Interviewer: A phenylalanine sits on a loop between a helix and a strand of our target, a phosphotyrosine protein phosphatase I domain-containing protein from Clostridia. A 94-residue minibinder faces it.

Target sequence: MKRILFVCTGNTCRSSMAEALLRHLLDKEGLAGKFAISSAGTSAYPGMPASHNAVQALCDAGIDLSRHYSSCVDNASIDSADLILTMTASHKLHLLQLRPDAAFKTYTLTEYCEAAGKADIYDPFGGDLDIYINCRDEISKYIELLVKKLKEEGED

Starting binder: GRRRFAVVFRDKDDPDNMIVIVYEQDEDGKFHAIAITYDDGDVSLEEVEEFANNIPLEGGEEMTAEEILEKVRGSPLFSNFSNYEVEVYEEPAR

Predicted structure:
């Protein structure tokens, strides 16, 4: 069982969408039993639902985000994770400020997937639904690359 | 497997100003920087990259975190980082 933790600021937009998108794709690929997917925020208010536009954006993709509740990053979540994927370089730095020893398992999503350029995942907060859909689609691109990478690692 | 060290710089006056360089050992026992975490600070990204690529981490068959710290502090380029505290972490065996 490999434990993957997605991290953004509030855990109501980007990291919650990333968690749901990865879980959905892994289930579709018959890999759900091999991975435990979670998400958290560097400055989250615990117990908050995903933002309305994040729920709607995933609903448009056939994925139910309405049961998501935010969590704050803590020592237990960092210790339990085998891989930590942050939405931005700033999130990565914030996490490593708390736990420098996590440097070996902490990456930005784009960095880990070896995508061209080292772009941050844009924060859709405050935007309309179209901005959230664009964010969802960008995350989905990297989630597809991530699943390919995870399948290759497991085939050895 | 491959041994890895993290060299962590923390600004003494600004805890949000942090630099992390991850080194990985190759088959010849030499360490190469494989990742740099940096987000603006008193030292430029170019200076961080120059430091990361020019530390002679190839002494002996086995280097300890303490030995790596000594090499870091002994580098001529370390003077650019005088406002930082430095720590070294080794990746646990797994």
């Amino acid at each position: 069982m490999k434990r993957i933790l997605f991290v953004c600021t509030g855990n109501t937009c980007r990291s919650s969408m990333a968690e749901a998108l990865l879980r959905h794709l892994l289930d579709k690929e018959g890999l759900a039993g091999k991975f435990a997917i979670s998400s958290a925020g560097t400055s989250a208010y615990p117990g908050m639902p995903a933002s309305h536009n994040a729920v709607q954006a995933l609903c448009d993709a056939g994925i139910d985000l309405s049961r998501h509740y935010s969590s704050c990053v803590d020592n237990a979540s960092i210790d339990s994770a085998d891989l930590i994927l942050t939405m931005t370089a700033s999130h990565k730095l914030h996490l490593l400020q708390l736990r420098p020893d996590a440097a070996f398992k902490t990456y930005t999503l784009t960095e880990y997937c070896e995508a061209a350029g080292k772009a941050d995942i844009y924060d859709p907060f405050g935007g309309d639904l179209d901005i959230y859909i664009n964010c969802r689609d960008e995350i989905s691109k990297y989630i597809e690359l991530l699943v390919k990478k995870l399948k290759e690692e497991g085939e050895d | 497997g491959r041994r890895r060290f993290a060299v962590v710089f923390r600004d003494k006056d600004d805890p949000d100003n942090m630099i992390v360089i991850v080194y990985e050992q190759d088959e010849d026992g030499k360490f190469h920087a494989i990742a740099i975490t940096y987000d603006d600070g008193d030292v430029s990204l170019e200076e961080v990259e120059e430091f990361a690529n020019n530390i002679p981490l190839e002494g002996g068959e086995e280097m300890t975190a303490e030995e790596i710290l000594e090499k870091v502090r002994g580098s001529p380029l370390f003077s650019n980082f005088s406002n930082y505290e430095v720590e070294v972490y080794e990746e646990p065996a797994r």

How do they meet?

Designer: Every structure and effect here is computed, with no experiment to confirm it. The binder's R4, A6, V22 and E91 surround that phenylalanine, F104, while its M18, V20 and T37 rest on the target helix carrying L96. Each mutant is compared with the parent sequence, the best so far.

Interviewer: What do binder mutations A6M and A35K do together?

Designer: Predicted affinity falls, so both are dropped. Strand residues A6 and A35 lie against target F104 and near E111, respectively. Longer side chains may crowd the interface, but the mutant has no reliable pose to inspect.

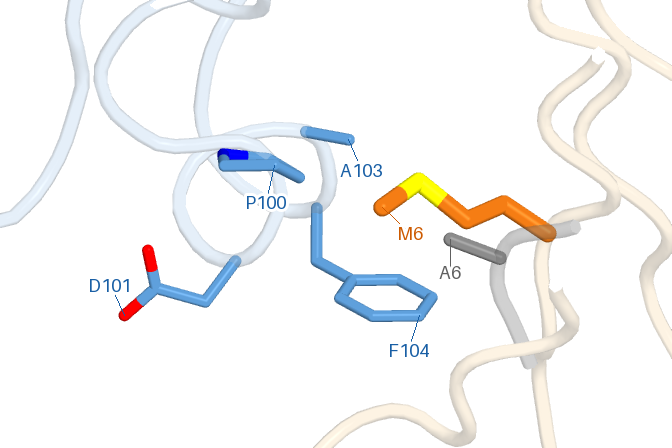
Binder mutation A6M appears (old side chain gray, new orange) with target P100, D101, A103 and F104 (blue). These views use one predicted model apiece and draw its polar contacts as dashes; the text counts only contacts that most of the models share.

Interviewer: And R10H with Y89N?

Designer: The parent stays, as predicted affinity falls. On the binder's strands, R10 grazes target L96, Q97 and P100, and Y89 covers P100. Losing that ring may matter, though the pose is uncertain and neither mutation is isolated.

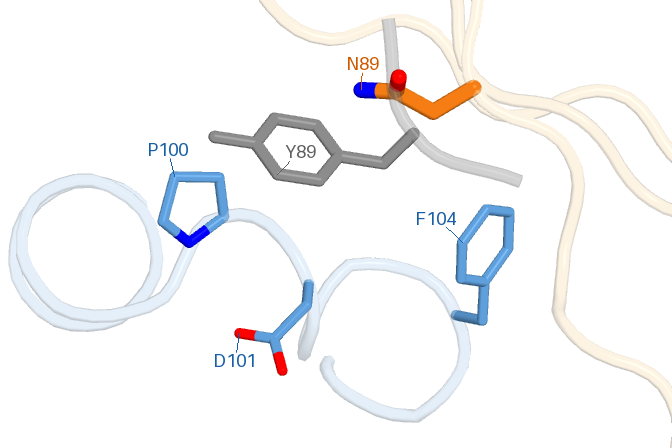
Y89N is shown with target P100, D101 and F104.

Interviewer: What about R10P with Y38N?

Designer: This pair also lowers predicted affinity and is discarded. Binder loop residue Y38 has no consistent target contact, and proline could disrupt the first strand. Without a dependable pose, that remains a guess.

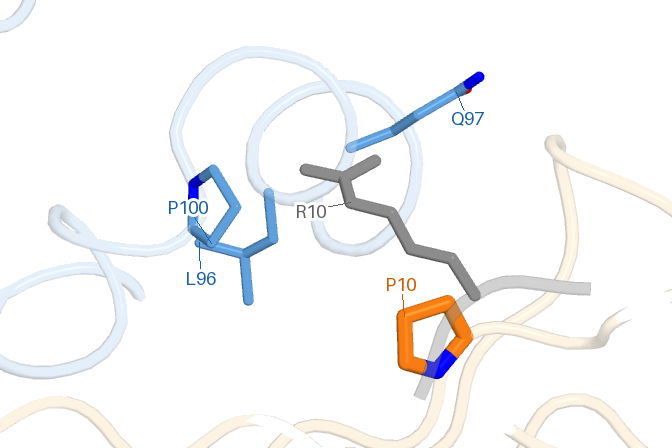
R10P is shown with target L96, Q97 and P100.

Interviewer: M18I?

Designer: Predicted affinity rises, giving a new parent. On the binder's second strand, isoleucine keeps methionine's contacts with target L96 and Q97 and adds L93. Its branched, nonpolar shape probably suits those leucines, although binder R4 and T37 lose hydrogen bonds.

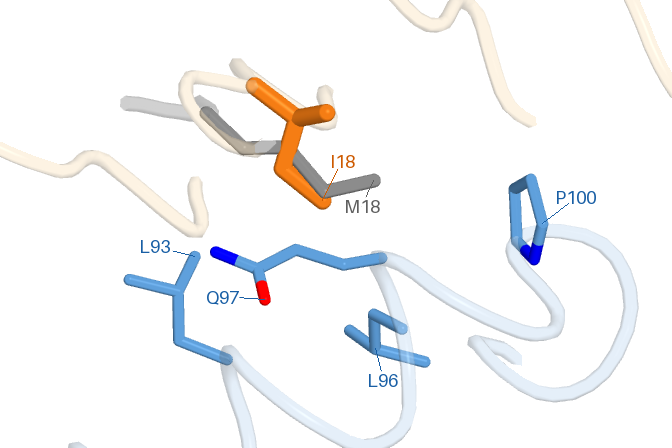
M18I is shown with target L93, L96, Q97 and P100.

Interviewer: D16H with E90Y?

Designer: Predicted affinity holds steady, and the parent stands. Binder loop position 16 bonds to target Q97 through its backbone, which histidine preserves. Tyrosine at 90 gives up only a faint touch on target F104.

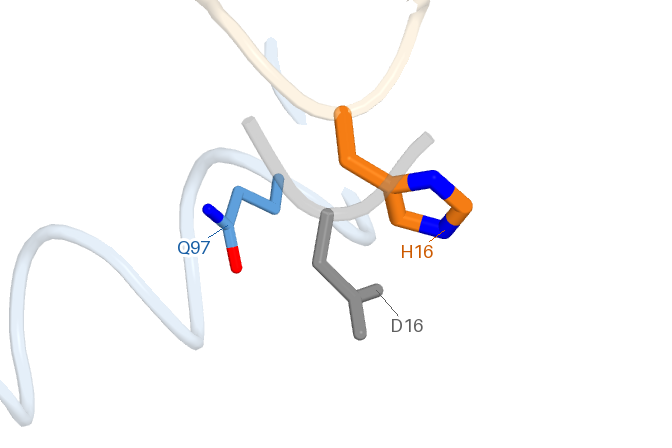
D16H is shown with target Q97.

Interviewer: V22Q with Y89F?

Designer: Up goes predicted affinity, and both are kept. On the second strand, valine simply leans on target F104. Glutamine hydrogen-bonds to target K92 and the backbone of A103 and T106, and rests against Y107. Binder F89 retains tyrosine's contacts with P100 and D101, while binder R4 gains a salt bridge to E153. The amide looks important, but this pair cannot separate the contributions.

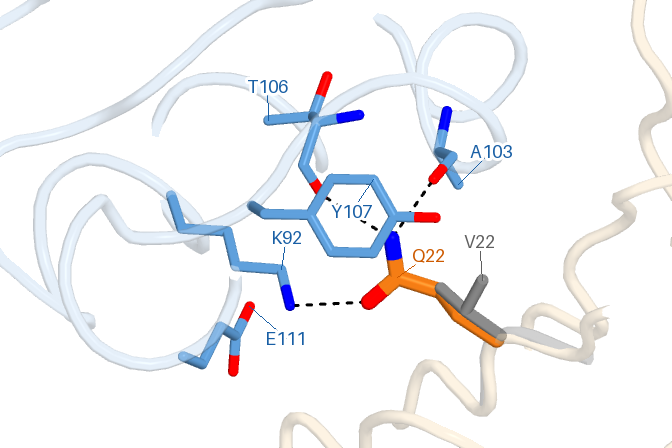
V22Q is shown, the old binder overlaid on the new pose, with target K92, A103, T106, Y107 and E111.

Interviewer: E90R?

Designer: Predicted affinity rises, so arginine joins the parent. Either loop residue merely brushes target F104, so the contacts leave this unexplained.

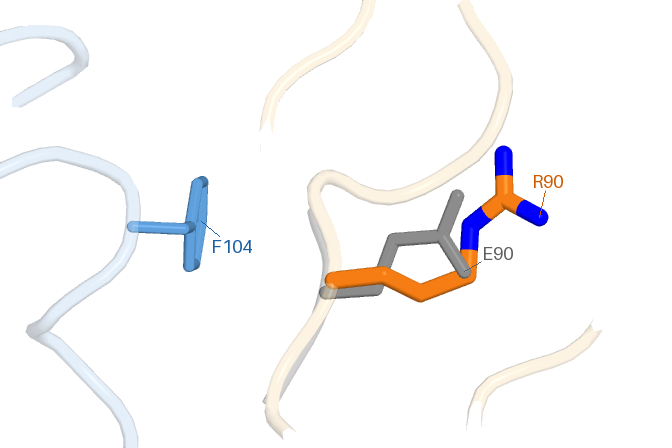
E90R is shown with target F104.

Interviewer: What happens with Q22V?

Designer: Predicted affinity falls, and glutamine stays. Valine returns to target F104 but cannot bond to K92 or the backbone of A103 and T106. This single mutation supports glutamine's own contribution, probably through those polar contacts.

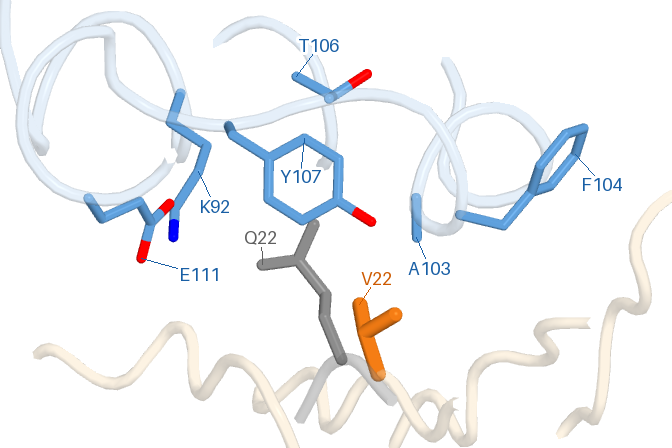
Q22V is shown with target K92, A103, F104, T106, Y107 and E111.

Interviewer: G1R with R10N?

Designer: There is little change in predicted affinity, so neither is adopted. At the binder's tip, R1 gains a hydrogen bond to target D156's backbone, while N10 loses arginine's bond to Q97's backbone. These may cancel, or both may be minor.

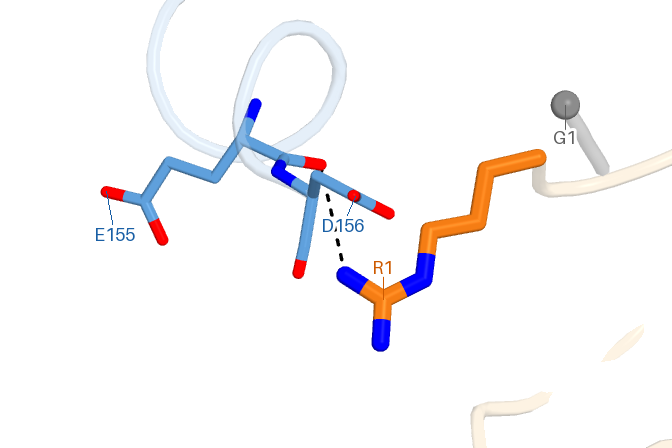
G1R is shown with target E155 and D156.

Interviewer: T37N?

Designer: Predicted affinity stays level, leaving the parent unchanged. On the third strand, asparagine still touches target K92 but loses the hydrogen bond and trades L93 for L96. Binder Q22 loses bonds to K92 and T106, perhaps offset by new ones from binder R4.

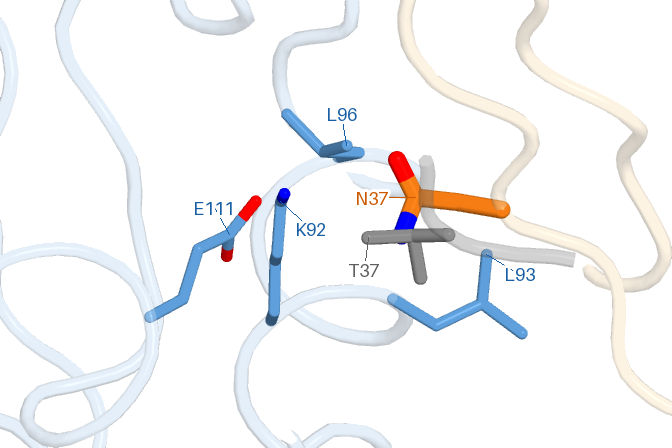
T37N is shown with target K92, L93, L96 and E111.

Interviewer: D16L with R90K?

Designer: Both enter the parent, because predicted affinity rises. Leucine keeps the backbone bond to target Q97 and adds packing against it, while lysine, like arginine, only skims F104. The added packing may help, but either mutation could be responsible.

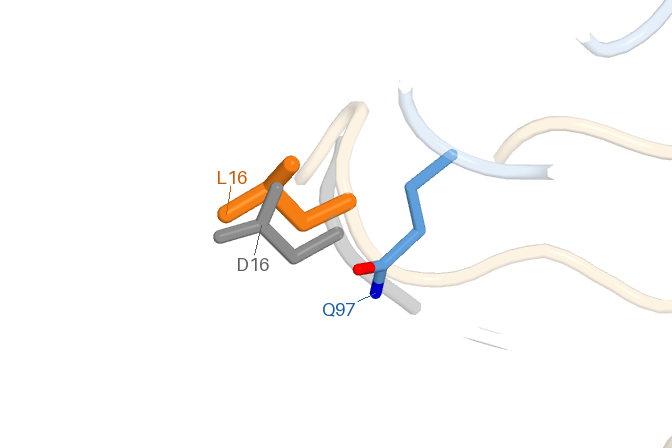
D16L is shown with target Q97.

Interviewer: And Q22V in this parent?

Designer: Predicted affinity falls steeply, so Q22 remains. Its hydrogen bonds vanish, and this time valine hardly reaches target A103, F104 or Y107. Binder I34 also leaves Y107, suggesting that glutamine helps seat its neighbours.

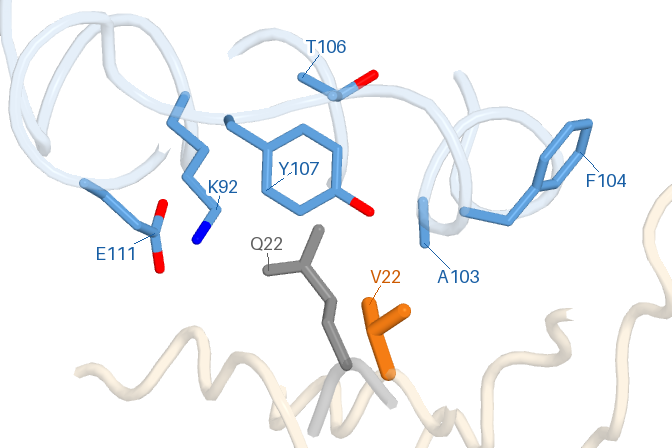
Q22V is shown with target K92, A103, F104, T106, Y107 and E111.

Interviewer: E91R?

Designer: Predicted affinity rises, and the mutant becomes the parent. This loop position still lies against target F104, but arginine adds a salt bridge to D82 and a hydrogen bond to its backbone. A long, positive side chain plausibly serves both ring and acid.

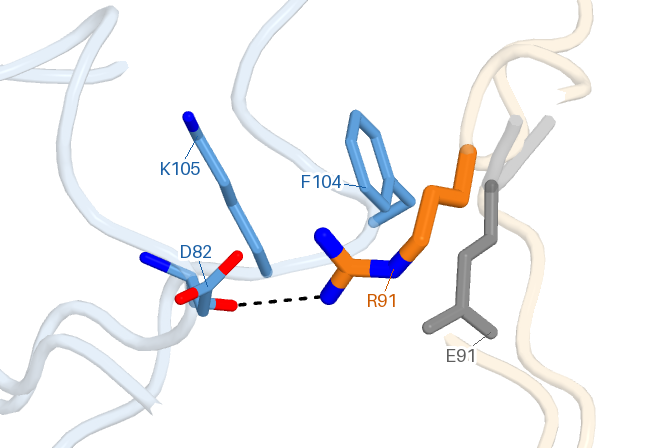
E91R is shown with target D82, F104 and K105.

Interviewer: V8A with D28N?

Designer: Predicted affinity falls sharply, and both are dropped. On the first strand, V8 lightly touches target P100 and A103, whereas alanine settles onto P100 in a shifted pose. Binder R4 loses its salt bridge to E153, and binder A6 moves from A103 to F104. Loop position 28 has no lasting target contact either way.

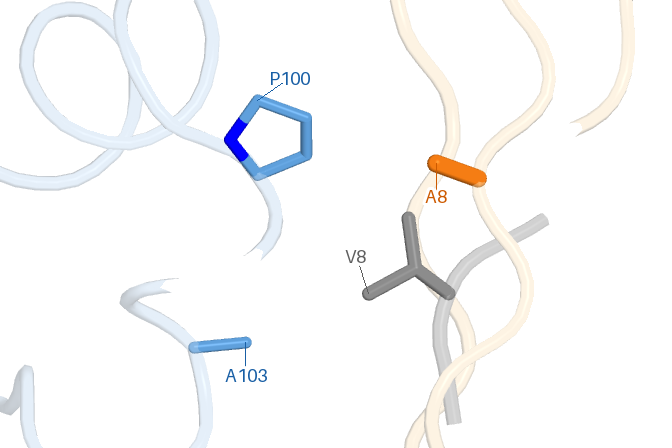
V8A is shown with target P100 and A103.

Interviewer: D39T with L69G?

Designer: Predicted affinity is essentially unmoved, so the parent stays. Threonine touches target L93 from the binder's loop just as aspartate does, and helix position 69 makes no regular contact with the target.

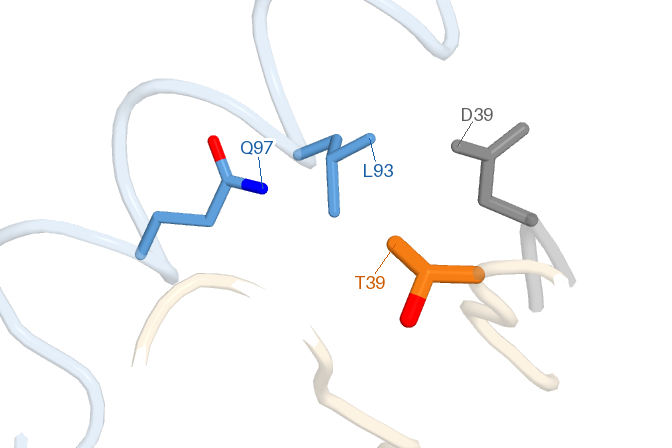
D39T is shown with target L93 and Q97.

Interviewer: V8A alone?

Designer: Again predicted affinity falls a long way, and valine stays. The pose shifts and the same contacts go, so D28N is not needed for the loss. Despite its light contact, valine may act as a spacer that positions the sheet.

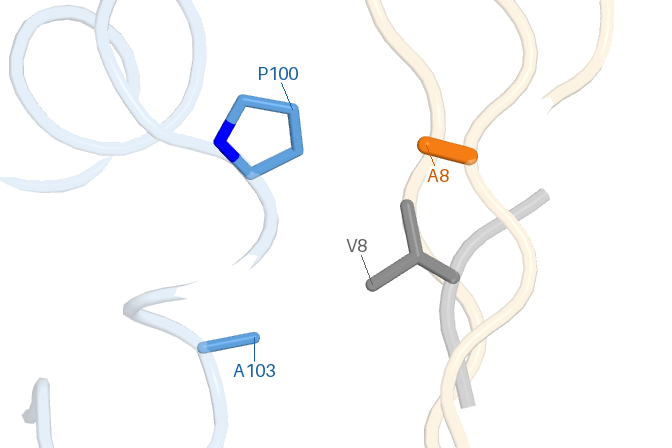
V8A is shown with target P100 and A103.

Interviewer: L16N?

Designer: It makes little difference to predicted affinity, and leucine is retained. Asparagine loses the packing on target Q97 but keeps the backbone bond. That weakens the case for leucine's packing as the source of the earlier gain.

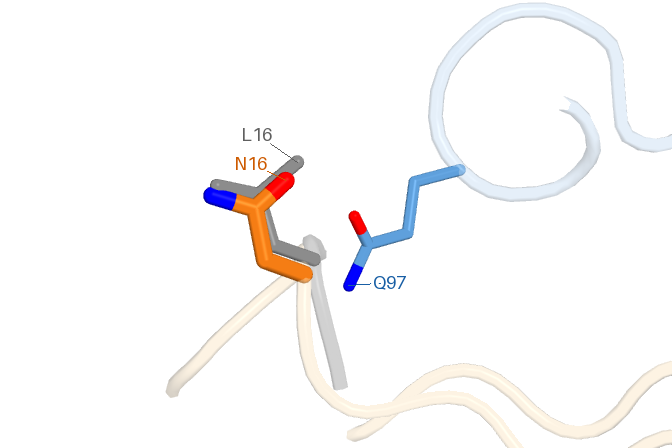
L16N is shown with target Q97.

Interviewer: A6V?

Designer: Predicted affinity falls heavily, so alanine stays. Valine meets target F104 instead of A103, binder R4 loses its bridge to E153, and binder V20 leaves L96. There seems to be little room here, consistent with the earlier mutant containing A6M.

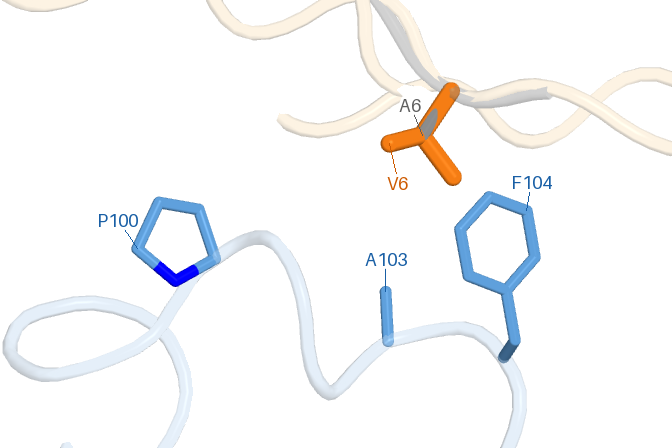
A6V is shown, the old binder overlaid on the new pose, with target P100, A103 and F104.

Interviewer: Which design is best overall?

Designer: The one carrying D16L, M18I, V22Q, Y89F, E90K and E91R. Its predicted affinity is far above the starting binder's, and its interface is modelled with confidence.

Final binder: GRRRFAVVFRDKDDPLNIIVIQYEQDEDGKFHAIAITYDDGDVSLEEVEEFANNIPLEGGEEMTAEEILEKVRGSPLFSNFSNYEVEVFKRPAR

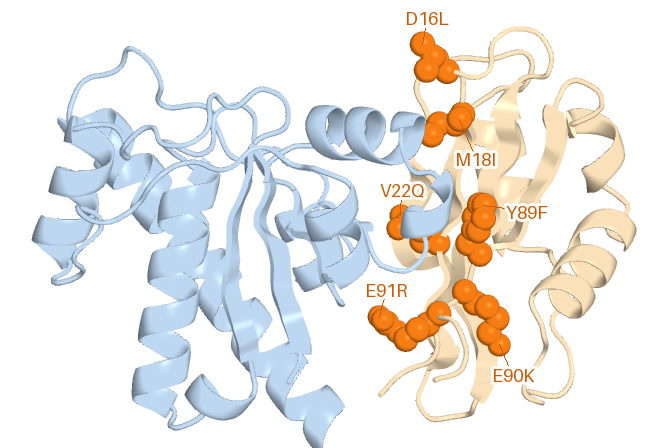
The final complex shows the target in pale blue, the binder in pale orange and side chains differing from the start as orange spheres.

Interviewer: What does this target want from a binder?

Designer: The predictions favor a sheet combining nonpolar packing with well-placed polar groups. Binder position 18 suits isoleucine against target L93, L96 and Q97, with V20 alongside and an aromatic ring at 89 over P100. Position 22 favors glutamine, whose amide reaches the backbone of target A103 and T106. Arginine at 91 pairs with target D82, and arginine at 4 with E153. Position 90 prefers arginine to glutamate, for unclear reasons, and the best design has lysine there. Positions 16, 37 and 39 tolerate some variation.

The predictions argue against enlarging binder A6, shrinking V8 or putting valine at 22. Extra packing on target F104 accompanies several losses, so that prominent ring seems a poor trade for the contacts around A103, Y107 and E153.